Client: The surface this nanobody covers is mostly loops, with a little strand, on a bacterial Rieske (2Fe-2S) protein.

The target is: MTTRRGFIKSGCVACLLAASGASLLEGCATPLPMLKVASKSNELVVDPASFISERGNMLVVRTSQLEHDILLIKDGDNYRALYLRCTHEGVDLTATKNKIYCSSHGSVFDLEGKVLKEPALRPLKTFKTQLNNNQIIINLT

The starting nanobody is: QLQLVESGGGLVQAGGSMRLSCAASRNVDILRIGWHRQAPGKQRELVAKITGGITKYADSVKGRFTISRDNTKNTVYLQMNSLKVEDTAVYYCAAIPEGSVLRYWGQGTQVTVSS

The predicted pose of the binder on its target:
Amino acid sequence: MTTRRGFIKSGCVACLLAASGASLLEGCATPLPMLKVASKSNELVVDPASFISERGNMLVVRTSQLEHDILLIKDGDNYRALYLRCTHEGVDLTATKNKIYCSSHGSVFDLEGKVLKEPALRPLKTFKTQLNNNQIIINLT
Amino acid sequence: QLQLVESGGGLVQAGGSMRLSCAASRNVDILRIGWHRQAPGKQRELVAKITGGITKYADSVKGRFTISRDNTKNTVYLQMNSLKVEDTAVYYCAAIPEGSVLRYWGQGTQVTVSS
């Protein structure tokens, strides 16, 4: 079965209300917002308005065209698209606002995809991005 | 080029069972392969997959659907039991070849569950 890392946007509210009351938040520990996006011609099109708040410079993008999610990071007028697949064993990664974690053997990556902690030895795959007609285009090829 | 051909779909009563087959043009051992479905008006969603001998299922089908493979026939199966009307969809076989990030799709087979 597909492993779901964290919750869709409304899942955080459900987590706070249903699962624990304990709260990383109270304050739930804030899963990053997630969008499901259909691919067209091996591109993903993301509306910049999907970044919800000033603190929301990161967005998890999910598409059936890929096995793992993309972490889309806004950095000024530029965007980075990091593939959330661990370069050690190919498992899903969990992104937080500070770092990207692999639960399998403890590899850690920074928000540029560089390795911070072994056993992963190679940086994350990235996808090219561009801003076109006020839409963010992620090229999957 | 990788080709995937689904078969086994059709009409079935709620509570019934059905098995889908996906014949692959390459050895299924080297493919990250699974089943997705697309209900009318919805995006495609993962149903079940096999990666490295490990199976994974969507929450909505756990306990009812079973994915398996037969390496001698280069075929992957989806056994669907206790079918519900909401399982009605086009079911697609899909695989990611070694060294690729992109998923390749079969043509799909319609599954219709009637009440």

Where do they meet?

Consultant: Numbering each chain sequentially, the binder's CDR3 lies along target residues Ser64 to Glu67, and its Val101 nestles against the target's Leu66, Tyr83, Lys125 and Phe127. All structures and binding effects here are computed, not measured, and may be mistaken.

Client: In CDR3, Ile96 rests against the target's Glu67. What does Ile96→Arg do?

Consultant: It brings a large predicted loss, with no reliable pose. Arginine could complement glutamate's charge, but perhaps lacks room here.

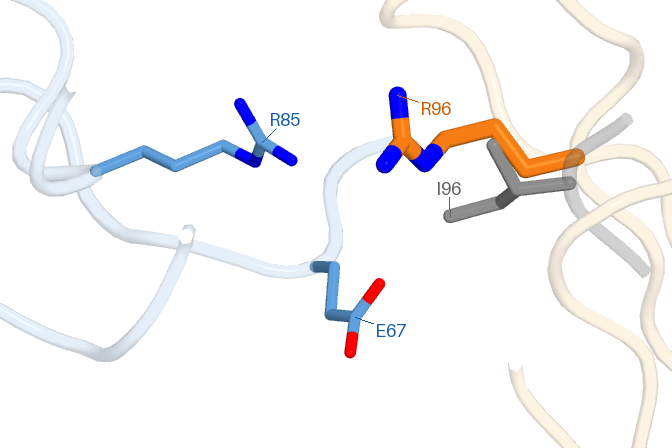
Ile96→Arg near target Glu67 and Arg85, with the old side chain gray, the new one orange and target residues blue. These views use one predicted model apiece and draw its polar contacts as dashes; only those that persist from model to model count as bonds in the text.

Client: CDR2's Lys49 forms a salt bridge with target Glu67, and CDR3's Leu102 touches target Gln65 and Leu140. What about Lys49→Glu with Leu102→Gly?

Consultant: This candidate scores far below the start and cannot be placed confidently. Charge repulsion and lost hydrophobic packing are both plausible causes.

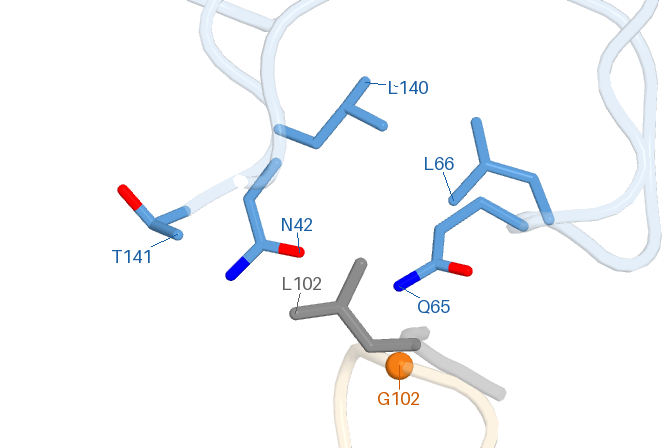
Leu102→Gly, overlaid on the earlier pose, near target Gln65 and Leu140.

Client: CDR2's Thr55 has no lasting contact, while CDR3's Arg103 hydrogen-bonds to the target backbone at Ser64, Gln65 and Leu66. How do Thr55→Ser and Arg103→Tyr fare?

Consultant: Together they are predicted to be neutral, so the start remains the running best. Ser55 stays unengaged. Tyr103 keeps the backbone-to-backbone bond with Gln65 and lies against Gln65, Leu66 and Glu67, possibly offsetting the lost bonds.

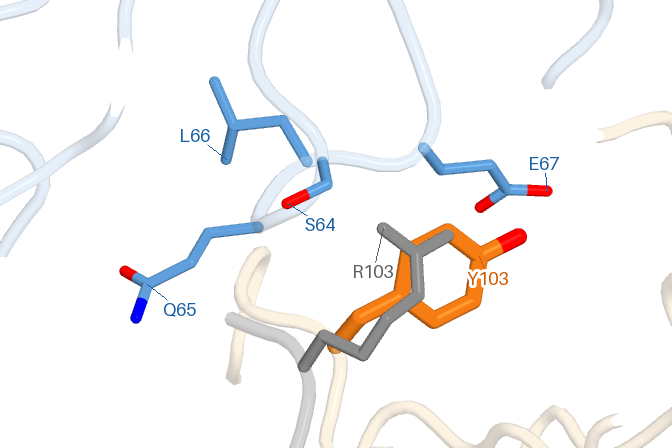
Arg103→Tyr beside target Ser64 through Glu67.

Client: CDR1's Arg32 pairs with target Glu67 but sits near target Arg85. And Arg32→Tyr?

Consultant: That is a predicted gain and becomes the running best. Tyr32 packs against Glu67, displacing the salt bridge but probably relieving repulsion from Arg85. Elsewhere, binder Ile96 loses its Glu67 contact, and framework Trp105 gains a hydrogen bond to target Ser64's backbone.

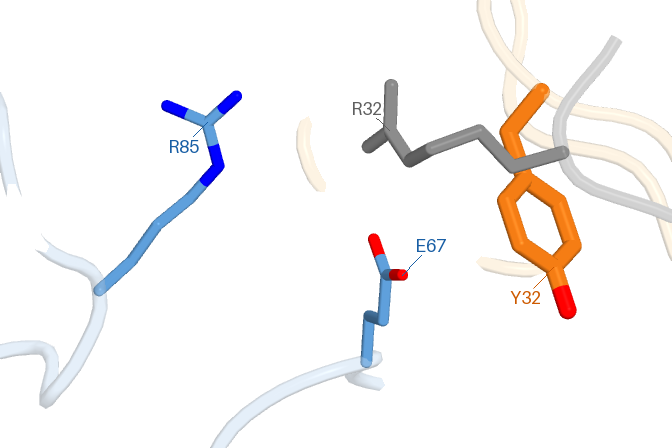
Arg32→Tyr beside target Glu67 and Arg85.

Client: Neither Leu31 in CDR1 nor Ile54 in CDR2 touches the target consistently. What comes of Leu31→Tyr with Ile54→Arg?

Consultant: The candidate is expected to be a stronger binder, and both replacements carry forward. Tyr31 hydrogen-bonds to target Arg85, and Arg54 to target Glu89's backbone. Binder Thr51 also now touches and hydrogen-bonds to Glu67. Polar groups seem to suit these charged loops.

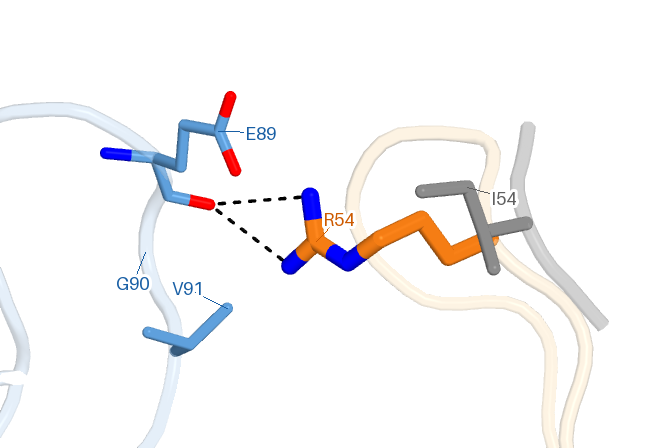
Ile54→Arg near target Glu89, Gly90 and Val91, with the old binder overlaid on the new pose.

Client: Binder Tyr32 leans on target Glu67. What happens with Tyr32→Gly?

Consultant: It scores below the running best. Gly32 only grazes Glu67, and binder Thr51 loses its hold there, although Arg54 trades its backbone bond for a salt bridge with target Glu89. The ring probably supports the packing around Glu67.

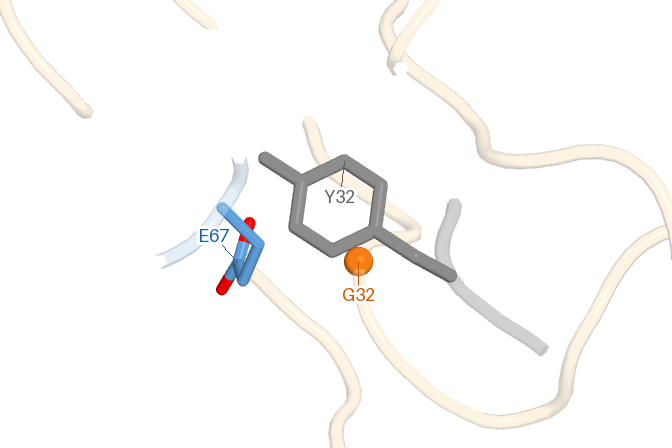
Tyr32→Gly beside target Glu67.

Client: And Tyr31→Thr, where the tyrosine hydrogen-bonds to target Arg85?

Consultant: It is predicted to be tolerated, scoring about level, and Tyr31 stays. Thr31 makes no lasting contact, while binder Arg54 gains a salt bridge with target Glu89. The Arg85 bond appears dispensable or compensated.

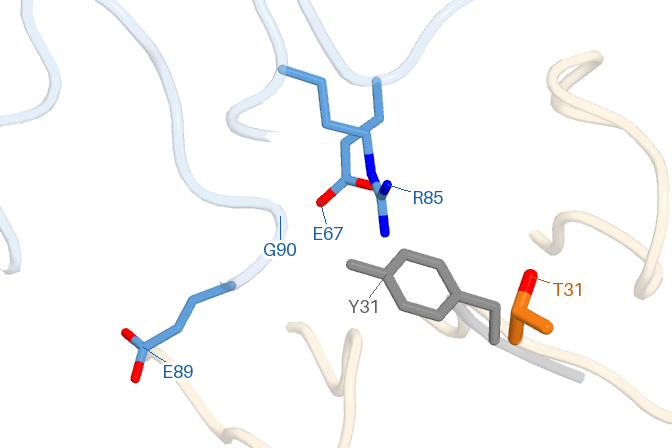
Tyr31→Thr near target Arg85 and Glu89.

Client: Binder Arg54 bonds to target Glu89's backbone. How does Arg54→Tyr compare?

Consultant: This candidate is expected to be a weaker binder. Tyr54 finds no stable partner, and binder Thr51 loses its contacts with target Glu67, suggesting that arginine helps position CDR2.

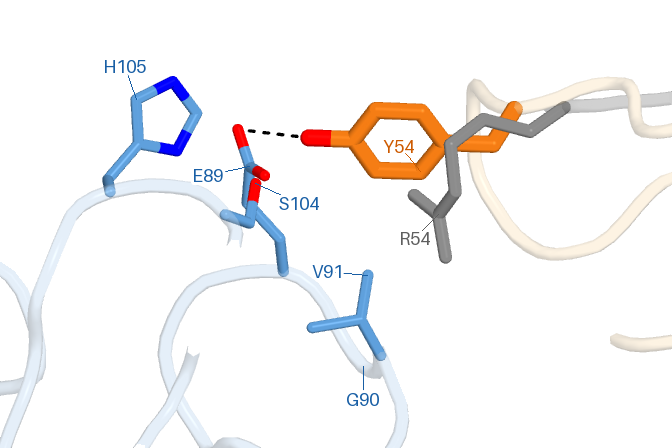
Arg54→Tyr near target Glu89, Gly90 and Val91.

Client: Take Leu102→Phe with Arg103→Leu. The old leucine touches target Gln65 and Leu140, and the arginine grips the backbone around Gln65.

Consultant: The pair is predicted to be highly damaging. No dependable pose emerges. The ring may crowd its site, and leucine's side chain cannot hydrogen-bond, but the two effects are inseparable here.

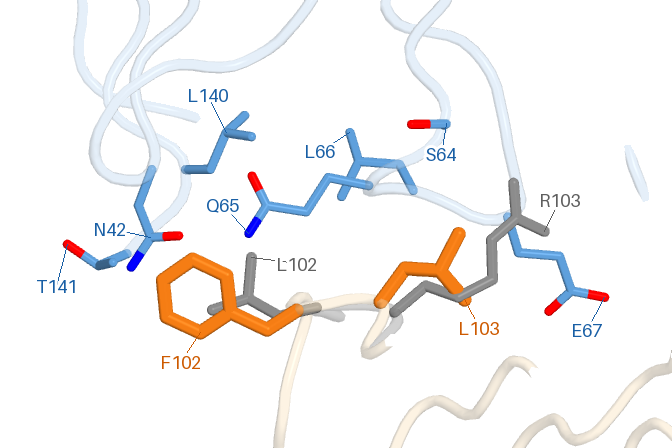
Leu102→Phe and Arg103→Leu, overlaid on the earlier pose, near target Ser64, Gln65, Leu66 and Leu140.

Client: What about Arg54→Gly with Arg103→Leu? Those arginines bond to the target backbone at Glu89 and around Gln65, respectively.

Consultant: That scores far below the running best, and its placement is uncertain. Removing hydrogen-bond donors from two binder loops at once may explain it.

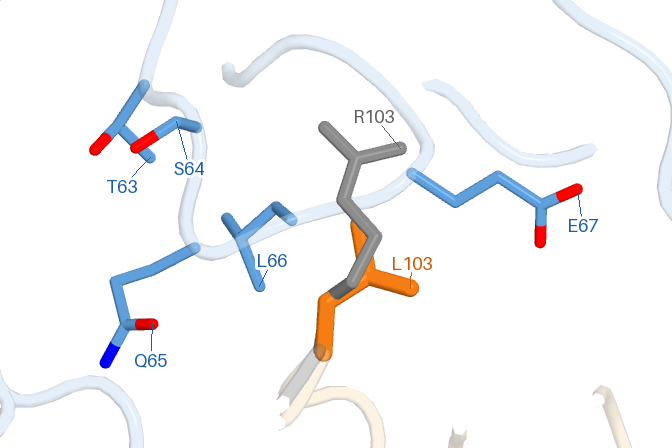
Arg103→Leu near target Thr63 through Glu67.

Client: Suppose Arg54→Tyr comes with Leu102→Val, changing the residues that meet target Glu89, Gln65 and Leu140?

Consultant: The predicted loss is large, with no trustworthy pose. Arg54→Tyr alone costs less, so valine probably adds harm, perhaps by falling short of Leu140.

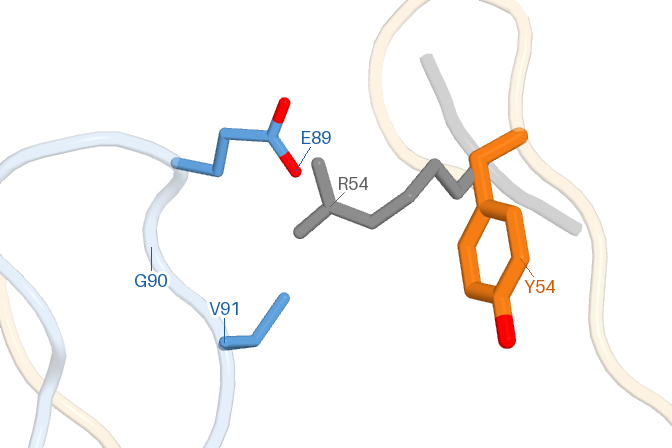
Arg54→Tyr, overlaid on the earlier pose, near target Glu89, Gly90 and Val91.

Client: CDR1's Ile33 and CDR3's Pro97 have no persistent target contact. What do Ile33→Val and Pro97→Glu do?

Consultant: Together they are predicted to be beneficial, and both join the running best. Neither new residue engages the target steadily, so their contacts don't explain the gain. An effect on loop shape is possible.

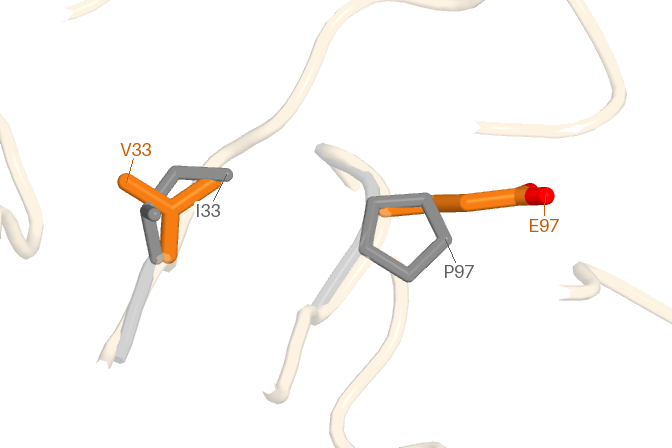
Ile33→Val and Pro97→Glu, with no target residue close enough to draw.

Client: Binder Arg54 now just brushes target Glu89 and Val91. And Arg54→Ser?

Consultant: It is predicted to be deleterious. Ser54 has no regular partner, and binder Thr51 again lets go of target Glu67. Arginine's value may therefore be indirect.

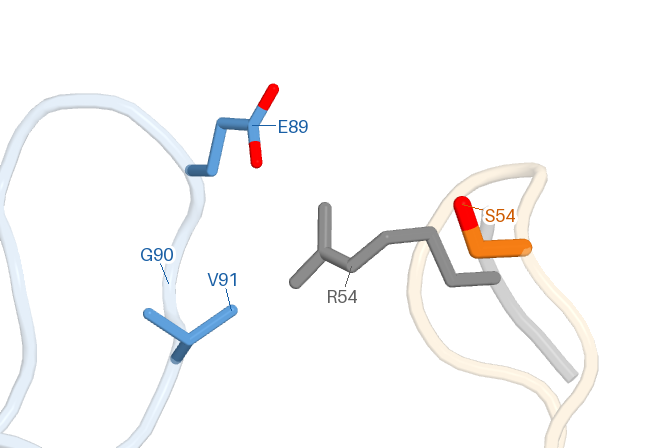
Arg54→Ser near target Glu89, Gly90 and Val91.

Client: Binder Arg103 still bonds to the backbone of target Ser64, Gln65 and Leu66. What does Arg103→Tyr do alone?

Consultant: It scores far below the running best. Tyr103 lies along Ser64 to Glu67 without those hydrogen bonds, even the one it keeps in the earlier candidate. The framework's Trp105 and Gln43 also lose their bonds to target Ser64 and Lys36. Tolerance for tyrosine apparently depends on the surrounding design.

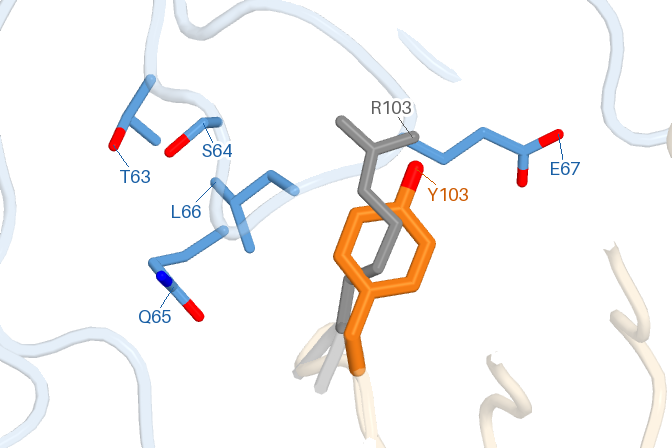
Arg103→Tyr beside target Thr63 through Glu67.

Client: CDR2's Thr51 touches and hydrogen-bonds to target Glu67. How about Thr51→Asp?

Consultant: That is predicted to be severely damaging. Asp51 puts a negative charge beside Glu67, probably exchanging a hydrogen bond for repulsion.

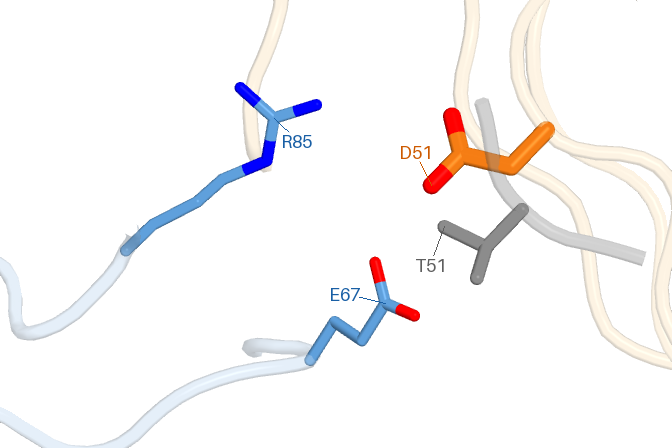
Thr51→Asp near target Glu67 and Arg85.

Client: And Thr51→Lys, at that same contact with Glu67?

Consultant: It is expected to give a weaker binder. Lys51 forms a salt bridge with Glu67 and hydrogen-bonds to target His68 and the Gly90 backbone, but it approaches target Arg85. Repulsion or bulk may outweigh the added bonds.

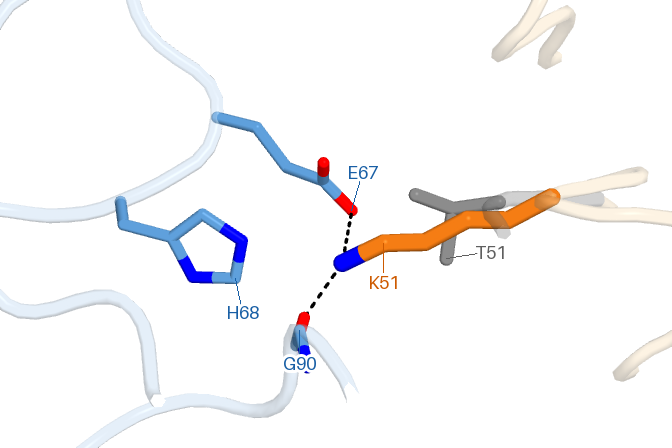
Thr51→Lys near target Glu67, His68 and Gly90.

Client: Binder Tyr32 packs against target Glu67, and Lys49 pairs with its charge. What follows from Tyr32→Lys with Lys49→Tyr?

Consultant: A large predicted loss. Lys32 takes over the salt bridge, but Tyr49 is unengaged, the pose shifts, and binder Thr51 and Gln43 lose their target bonds. Where the positive charge sits seems to matter.

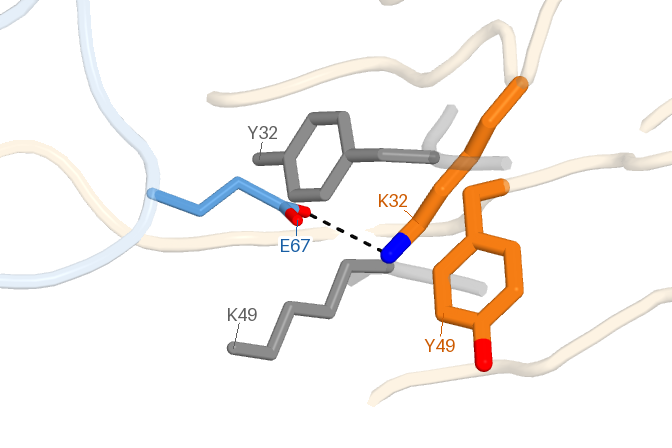
Tyr32→Lys and Lys49→Tyr around target Glu67.

Client: Which design is best overall?

Consultant: The one combining Leu31→Tyr, Arg32→Tyr, Ile33→Val, Ile54→Arg and Pro97→Glu. It is expected to be a much stronger binder than the start, and its interface is modelled with confidence.

Its sequence is: QLQLVESGGGLVQAGGSMRLSCAASRNVDIYYVGWHRQAPGKQRELVAKITGGRTKYADSVKGRFTISRDNTKNTVYLQMNSLKVEDTAVYYCAAIEEGSVLRYWGQGTQVTVSS

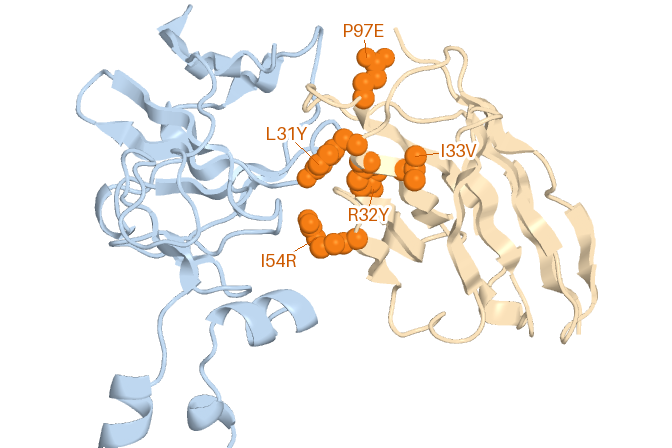
The final complex, with the target pale blue, the binder pale orange and side chains that differ from the start as orange spheres.

Client: What does this target want from a binder?

Consultant: The predictions favor surrounding target Glu67 with a salt bridge from Lys49, a small neutral hydrogen-bond donor at Thr51 and an uncharged ring at Tyr32. In CDR3, they favor keeping aliphatic Val101 and Leu102 against the target's hydrophobic side chains, while Arg103 and framework Trp105 bond to its loop backbone. Binder Gln43 reaches target Lys36, and Arg54 is preferred over tyrosine or serine despite little direct contact.

On the binder, they argue against acids facing Glu67, positive charges near target Arg85, arginine at 96 and giving up Arg103's hydrogen bonds. Resizing Leu102 also looks risky, though that evidence comes only from paired replacements.